Scientist: A tryptophan stands out on a strand of our target, a bacterial DUF3127 domain-containing protein. We start with a helical minibinder of 68 residues.

Target: MEINGKIVELLPVKSGQSANGEWRKQEYILETDGQYPKKICFMAWGDKIDQFNIKQGETVEVSVDLESREYNGRWYTDVKAWKVSRDGATSESSHSYDGQDYTDQQRPNIDSLDNDVIPF

Starting binder: SMAEAKIRRMEEILREIRPKPKSEESRRNIPFGEMLLRDSKRRLDDDSFLSQALAFIDEVKKQVDAEQ

Folding the sequences together gives this model.
């Protein structure tokens, strides 16, 4: 699922450390385009913070995994980014052809490529 | 393996603390920790991710224990 908009705020990186290692989490505020803009808070975990390298003011498409979990009669929703695309940049390599074929999706629909936990 | 041991420890901690939180922050952090555990089971070859997930869950346990 994709959300599109401008990054209007980078919330402070939250982090902690234990004998087992260190963790990091960052939340971002995206404002949608259009006549009635909406703000969406999404997050990146660990090394994704550095890999995405999101800056305030960027216009982005963010692929998010939406999940809610129930706890004590309340539902908690996570909006977790797994891919970021920027203006004029595609996050995946495209096949370069002589540009004639629209019947084949250029997307490699690879179950094995997305066996990492997060791609959903 | 070390990856599987980390997974088992995360499971053990979350099972223990799930019924105990008394703050809104802890109530939010438990379902998030459960998400990290699930993602860890899908990324057994990513020790950095596993270590970070376990470190977070350890911290949630410390927070929950302090609330008792």
């Amino acid at each position: 699922m994709e959300i599109n908009g401008k990054i209007v705020e980078l919330l402070p990186v939250k982090s902690g450390q234990s004998a087992n290692g260190e963790w990091r989490k960052q939340e971002y505020i995206l404002e949608t385009d259009g006549q009635y803009p909406k703000k969406i808070c999404f997050m990146a975990w660990g090394d994704k913070i550095d890999q995405f390298n999101i800056k305030q003011g960027e216009t982005v498409e963010v692929s998010v995994d939406l999940e809610s979990r129930e706890y004590n009669g309340r539902w908690y929703t996570d909006v977790k980014a797994w891919k970021v695309s920027r203006d004029g940049a595609t996050s995946e390599s495209s096949h370069s052809y002589d540009g004639q074929d629209y019947t084949d999706q250029q997307r490699p629909n690879i179950d094995s490529l997305d066996n990492d936990v997060i791609p959903f | 393996s070390m990856a599987e041991a980390k997974i088992r420890r995360m499971e053990e901690i979350l099972r223990e603390i799930r019924p105990k939180p008394k703050s809104e922050e802890s109530r939010r952090n438990i379902p998030f920790g459960e998400m990290l555990l699930r993602d860890s089971k899908r990324r057994l070859d990513d020790d950095s991710f596993l270590s970070q997930a376990l470190a977070f869950i350890d911290e949630v346990k410390k927070q929950v224990d302090a609330e008792q």

Colleague: That is the target's Trp45, with Trp23, Tyr71 and several charged residues sharing the site. All structures and outcomes here are computed, with none measured.

Scientist: In the first trial, the binder's arginine 27 changes to glutamine. Does it hold the target better or worse than the starting design?

Colleague: Better, in the prediction, so it becomes the current lead. Both side chains rest against target Tyr71, and binder Ser48 gains a hydrogen bond to target Asp47. Shedding positive charge may help, but the contacts give no clear cause.

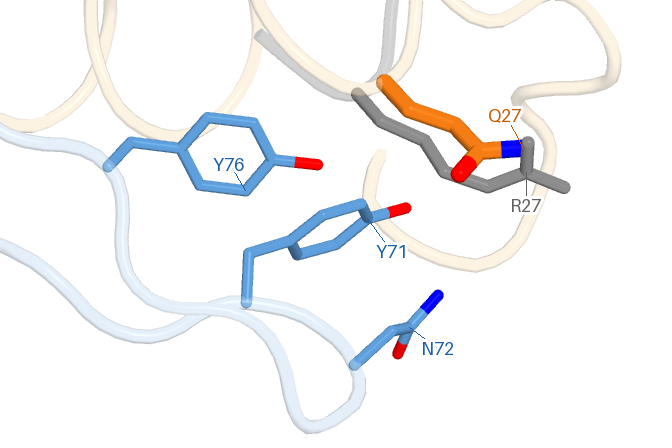
Arginine 27 to glutamine near target Tyr71, with the old side chain gray, the new one orange and target residues blue. The close-ups each come from a single predicted structure, whose polar contacts are dashed; the description keeps to bonds found in a majority of the models.

Scientist: Does leucine 36 to proline help or harm?

Colleague: It harms predicted binding greatly. Leu36 lies against target Trp45, while the variant has no reliable placement. Proline lacks a backbone amide hydrogen and probably disrupts the second helix.

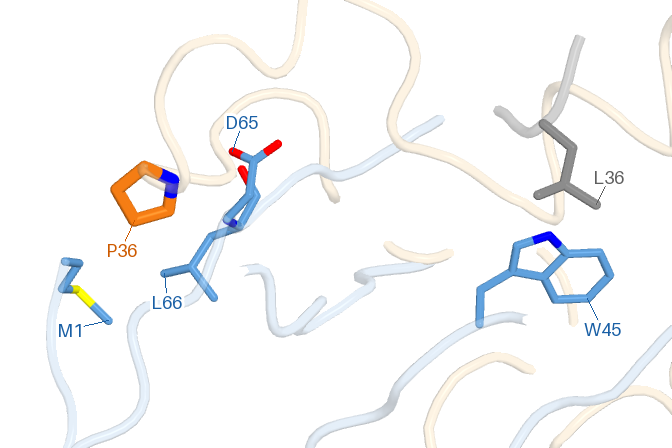
Leucine 36 to proline, overlaid on the earlier pose near target Trp45.

Scientist: True or false: methionine 35 to glutamine strengthens binding.

Colleague: False; predicted binding weakens. Met35 packs against target Asp78, whereas glutamine hydrogen-bonds to target Glu67. That bond may not repay the loss of flexible, nonpolar packing.

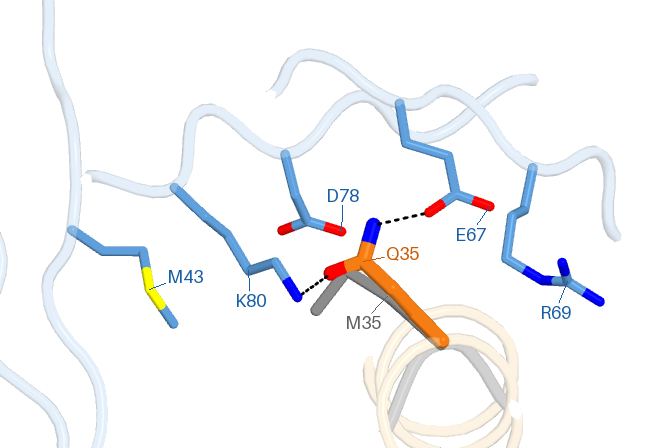
Methionine 35 to glutamine near target Glu67 and Asp78.

Scientist: Does arginine 18 to leucine, with proline 31 to aspartate, tend to improve or spoil binding?

Colleague: The pair is predicted to spoil it badly. Leu18 gives up the arginine's packing and backbone hydrogen bond with target Tyr71. Asp31 forms a salt bridge with target Arg69 but abandons Tyr71 and Tyr76. Either loss could matter.

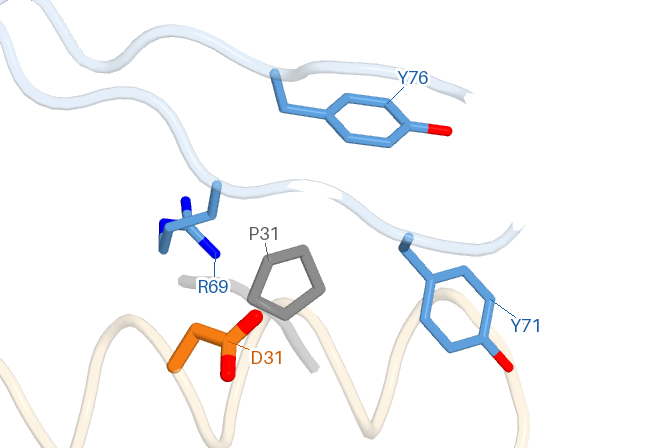
Proline 31 to aspartate near target Arg69, Tyr71 and Tyr76.

Scientist: Is arginine 18 to histidine, with phenylalanine 56 to glutamate, a gain in affinity?

Colleague: No, predicted affinity falls sharply. His18 only grazes target Tyr71. Phe56 packs against target Trp23 and Trp45; glutamate still touches Trp23, hydrogen-bonds to Trp45 and pairs with Lys25. Polar bonds may poorly replace an aromatic ring here, though His18 could share the blame.

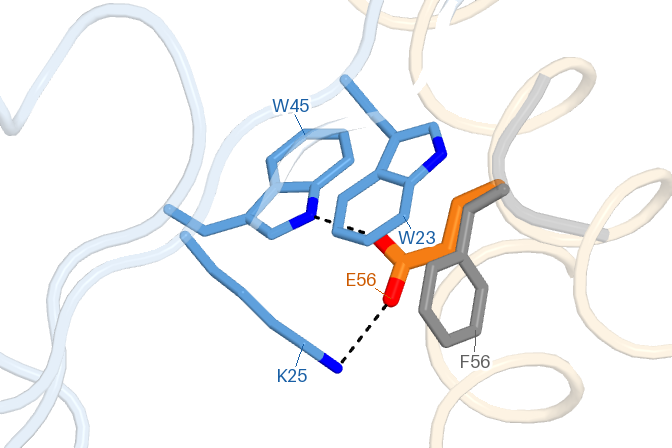
Phenylalanine 56 to glutamate near target Trp23, Lys25 and Trp45.

Scientist: Is phenylalanine 32 to tyrosine better or worse than the current lead?

Colleague: Worse, as modelled. Tyrosine keeps the contacts with target Met43, Trp45 and Asp78 but loses Lys25. Its hydroxyl gains no hydrogen bond to the target, so it may be costly to bury.

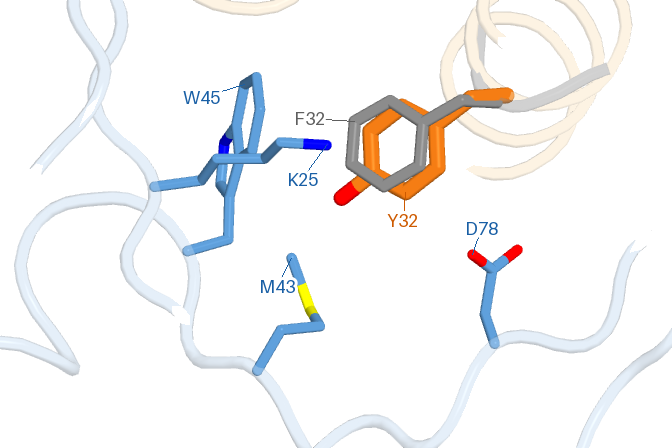
Phenylalanine 32 to tyrosine near target Lys25, Met43, Trp45 and Asp78.

Scientist: Does glutamate 59 to lysine help or harm?

Colleague: It harms predicted binding. Lysine still lies against target Trp23 but cannot accept a hydrogen bond from it as glutamate can. Binder Asp58 also loses its bond to target Ser18. The reversed charge may unsettle this edge.

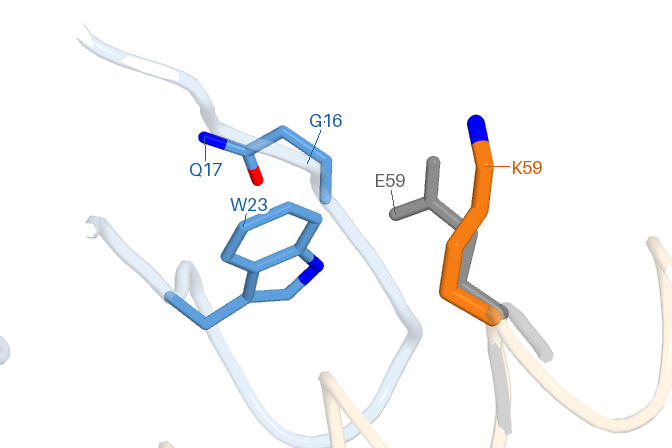
Glutamate 59 to lysine near target Trp23.

Scientist: True or false: leucine 36 to glutamine, with leucine 54 to tyrosine, strengthens binding.

Colleague: False; predicted binding is essentially unchanged. Gln36 still meets target Trp45, and Tyr54 still meets target Asn20. Position 36 apparently tolerates a polar side chain of similar size.

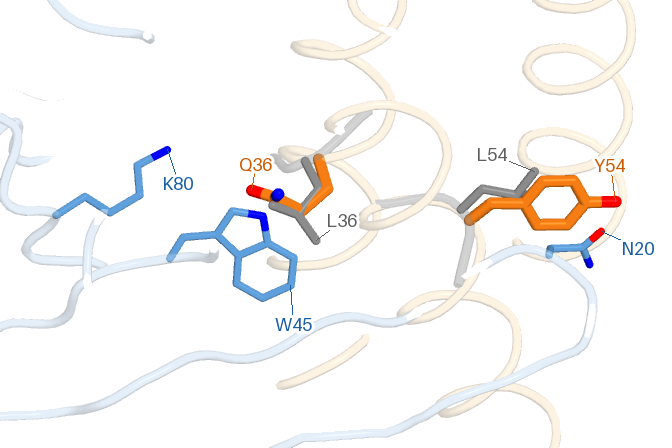
Leucine 36 to glutamine and leucine 54 to tyrosine near target Trp45 and Asn20.

Scientist: Does proline 21 to methionine, with leucine 36 to phenylalanine, improve or spoil things?

Colleague: It severely spoils predicted binding. Pro21 brushes target Tyr71 and Leu36 meets Trp45, but the variant cannot be placed with confidence. A loosened loop or a crowding ring could be responsible.

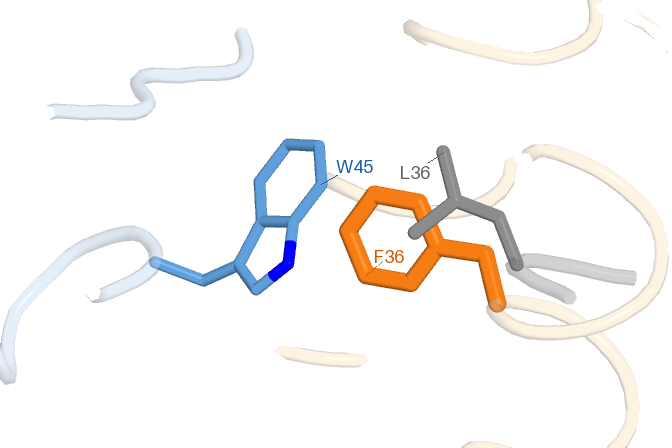
Leucine 36 to phenylalanine near target Trp45.

Scientist: Does proline 31 to aspartate, with leucine 54 to methionine, raise affinity?

Colleague: No, computed affinity drops steeply. Met54 keeps touching target Asn20, but Asp31 again leaves the target's tyrosines for Arg69, and binder Arg18 and Ile30 lose Tyr71. That points to the aspartate, although it never appears alone.

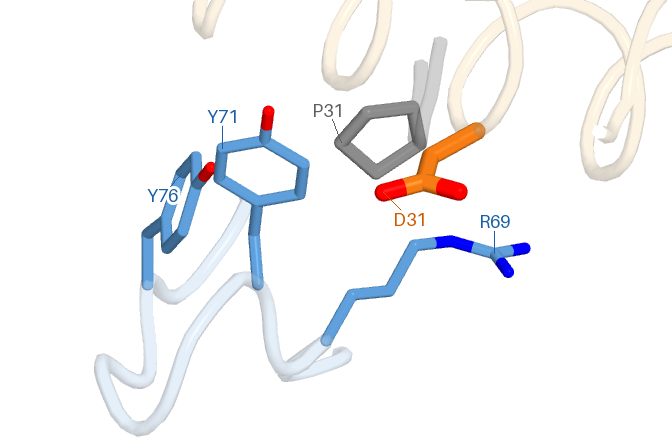
Proline 31 to aspartate near target Arg69, Tyr71 and Tyr76.

Scientist: Is proline 31 to tryptophan, with glutamine 52 to isoleucine, better or worse?

Colleague: Far worse, by prediction. Trp31 reaches target Arg69, Glu70 and Tyr71 but loses Tyr76, and binder Arg18 lets go of Tyr71, perhaps through crowding. Ile52 stays against target Trp23 and Trp45 but lacks glutamine's hydrogen bond to Asp47.

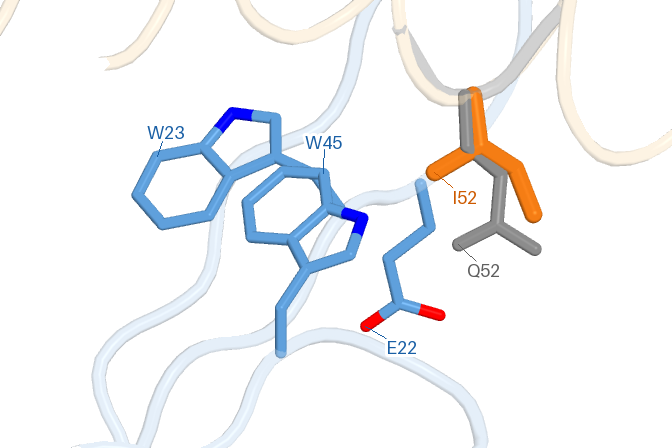
Glutamine 52 to isoleucine near target Trp23 and Trp45, with the old binder overlaid on the new pose.

Scientist: Does phenylalanine 32 to tryptophan, with serine 51 to asparagine, help or harm?

Colleague: Neither, really, in the model. Trp32 keeps target Met43, Trp45 and Asp78 while losing Lys25, so that lysine contact seems dispensable. Asn51 hydrogen-bonds to the backbone of target Asn20, which serine hardly reaches. The effects could offset each other.

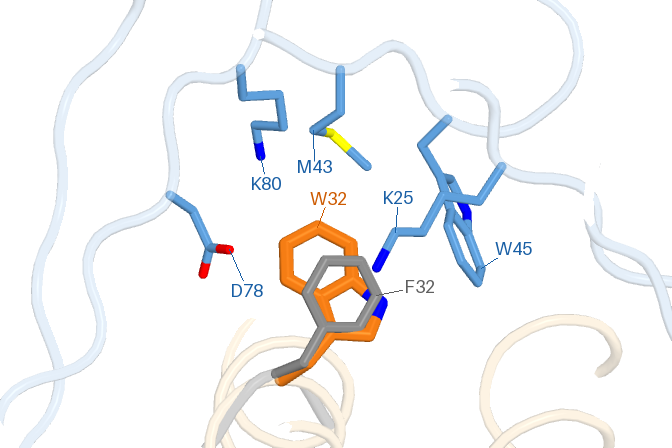
Phenylalanine 32 to tryptophan near target Met43, Trp45 and Asp78.

Scientist: True or false: methionine 35 to aspartate, with glutamine 52 to tryptophan, strengthens binding.

Colleague: False; predicted binding is much weaker. Asp35 pairs with target Arg69 but sits near the like charges of Glu67 and Asp78. Trp52 forfeits the bond to target Asp47, and binder Phe32 and Phe56 lose Trp45. Repulsion and bulk may both contribute.

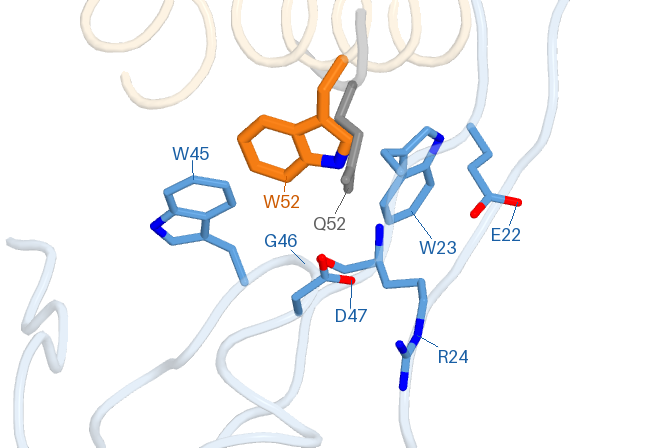
Glutamine 52 to tryptophan near target Trp23, Trp45 and Asp47.

Scientist: Does arginine 43 to asparagine, with valine 60 to threonine, improve or spoil binding?

Colleague: It improves predicted binding, and this becomes the current lead. Neither position has a lasting target contact before or after, though binder Arg28 gains a salt bridge to target Asp78. The benefit is presumably indirect and cannot be assigned to either change.

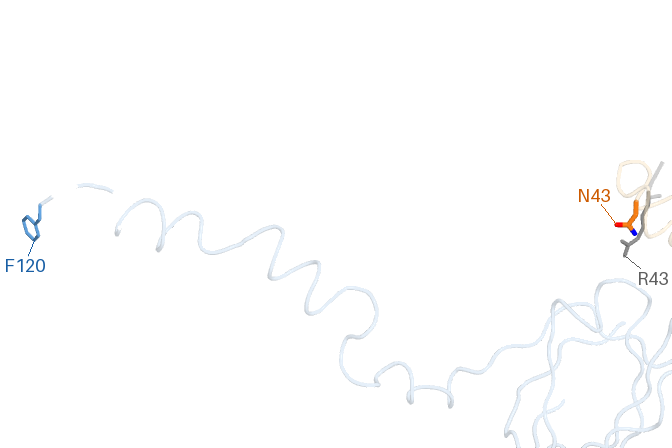
Arginine 43 to asparagine, shown with target Phe120.

Scientist: Is arginine 28 to isoleucine, with phenylalanine 56 to tryptophan, a gain in affinity?

Colleague: No, expected affinity is far lower. Ile28 still touches target Tyr76 but cannot form the salt bridge to Asp78. Trp56 retains both target tryptophans, while binder Arg18 and Ile30 lose their packing against Tyr71. Lost charge pairing or added bulk could explain it.

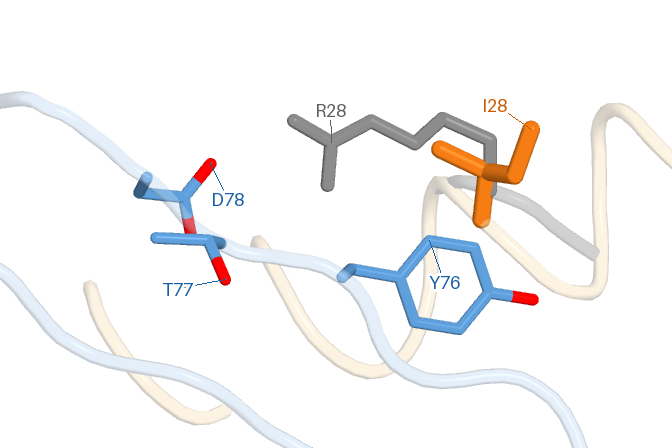
Arginine 28 to isoleucine near target Tyr76 and Asp78.

Scientist: Is methionine 35 to glutamate, with phenylalanine 56 to tyrosine, better or worse?

Colleague: Much worse, as computed. Met35 packs against target Asp78 and Lys80; glutamate pairs with Lys80 but approaches acidic Glu67 and Asp78, and binder Arg28 loses its salt bridge. Tyr56 keeps both target tryptophans, so repulsion is plausible, though not isolated.

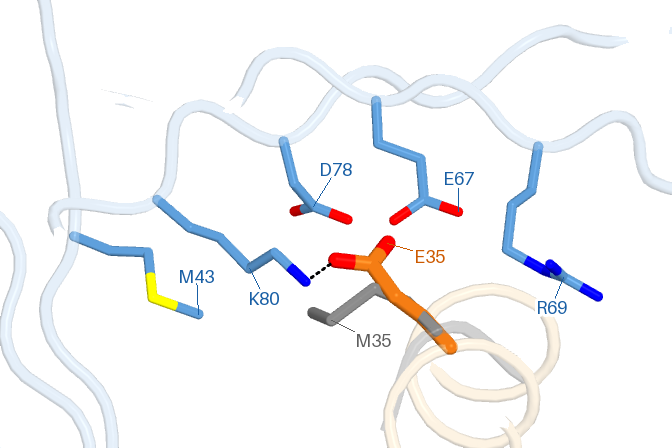
Methionine 35 to glutamate near target Glu67, Asp78 and Lys80.

Scientist: Does phenylalanine 32 to valine, with alanine 53 to phenylalanine, help or harm?

Colleague: It does great harm to predicted binding. The smaller Val32 keeps only target Trp45, losing Lys25, Met43 and Asp78. Phe53 presses against Trp45, which alanine scarcely touches.

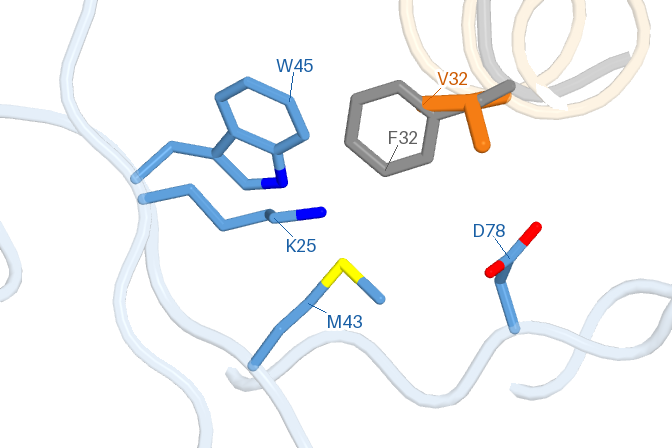
Phenylalanine 32 to valine near target Lys25, Met43, Trp45 and Asp78.

Scientist: True or false: alanine 53 to phenylalanine alone strengthens binding.

Colleague: False; predicted binding is far weaker, so the previous loss need not come from valine. The ring meets target Trp45, but binder Ser48 and Gln52 lose hydrogen bonds to target Asp47 and Arg24, respectively. There is probably too little room for it.

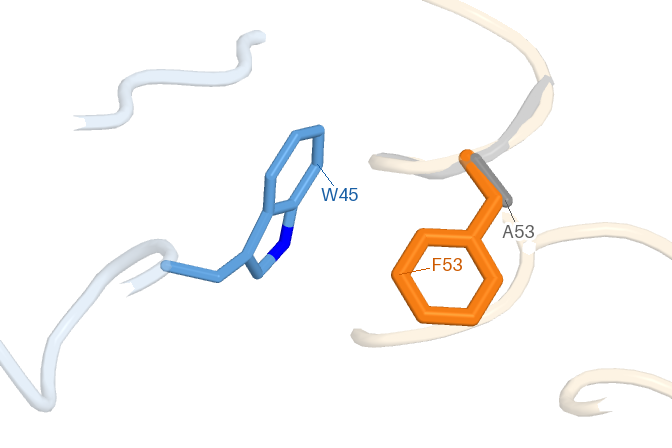
Alanine 53 to phenylalanine near target Trp45, with the old binder overlaid on the new pose.

Scientist: Does alanine 55 to isoleucine, with glutamate 59 to leucine, improve or spoil binding?

Colleague: It seems to do neither in the prediction, although the binder shifts. Ile55 keeps target Asn20 and Gly21 and trades Trp23 for Glu22. Leu59 leaves target Trp23 for Gly16, suggesting that glutamate's hydrogen bond is not essential.

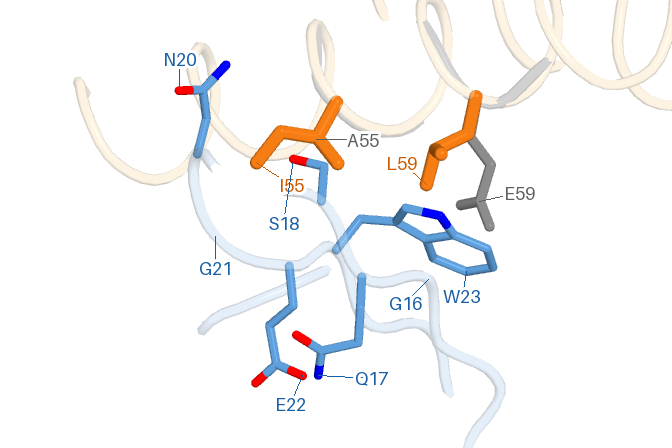
Alanine 55 to isoleucine and glutamate 59 to leucine near target Gly16, Asn20 and Trp23, with the old binder overlaid on the new pose.

Scientist: Which design is best overall?

Colleague: The one carrying arginine 27 to glutamine, arginine 43 to asparagine and valine 60 to threonine. It has a confidently modelled interface and is predicted to bind far better than the start.

Final binder: SMAEAKIRRMEEILREIRPKPKSEESQRNIPFGEMLLRDSKRNLDDDSFLSQALAFIDETKKQVDAEQ

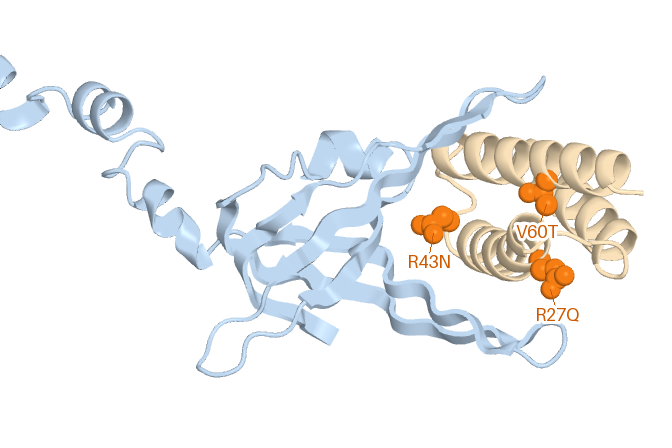
The final complex, with the target pale blue, the binder pale orange and changed side chains as orange spheres.

Scientist: What does this target want from a binder?

Colleague: The predictions favor close-fitting cover for its aromatic residues. Around target Trp45 and Trp23, that means phenylalanine at binder positions 32 and 56, with tryptophan possibly tolerated at 32, a medium side chain at 36, a small one at 53, and Gln52 for hydrogen bonding. Around target Tyr71 and Tyr76, they favor Arg18, compact Pro31, and glutamine over arginine at 27. Against the charged patch, they favor uncharged Met35 and Arg28 paired with target Asp78. Much of this rests on paired changes, so individual preferences remain tentative.

They argue against proline at 36, a bulky ring at 53, tyrosine at 32, lysine at 59 and, less directly, acids at 31, 35 or 56. A new polar bond seems a poor trade for established packing, while positions without steady target contact, such as 43 and 60, can still matter.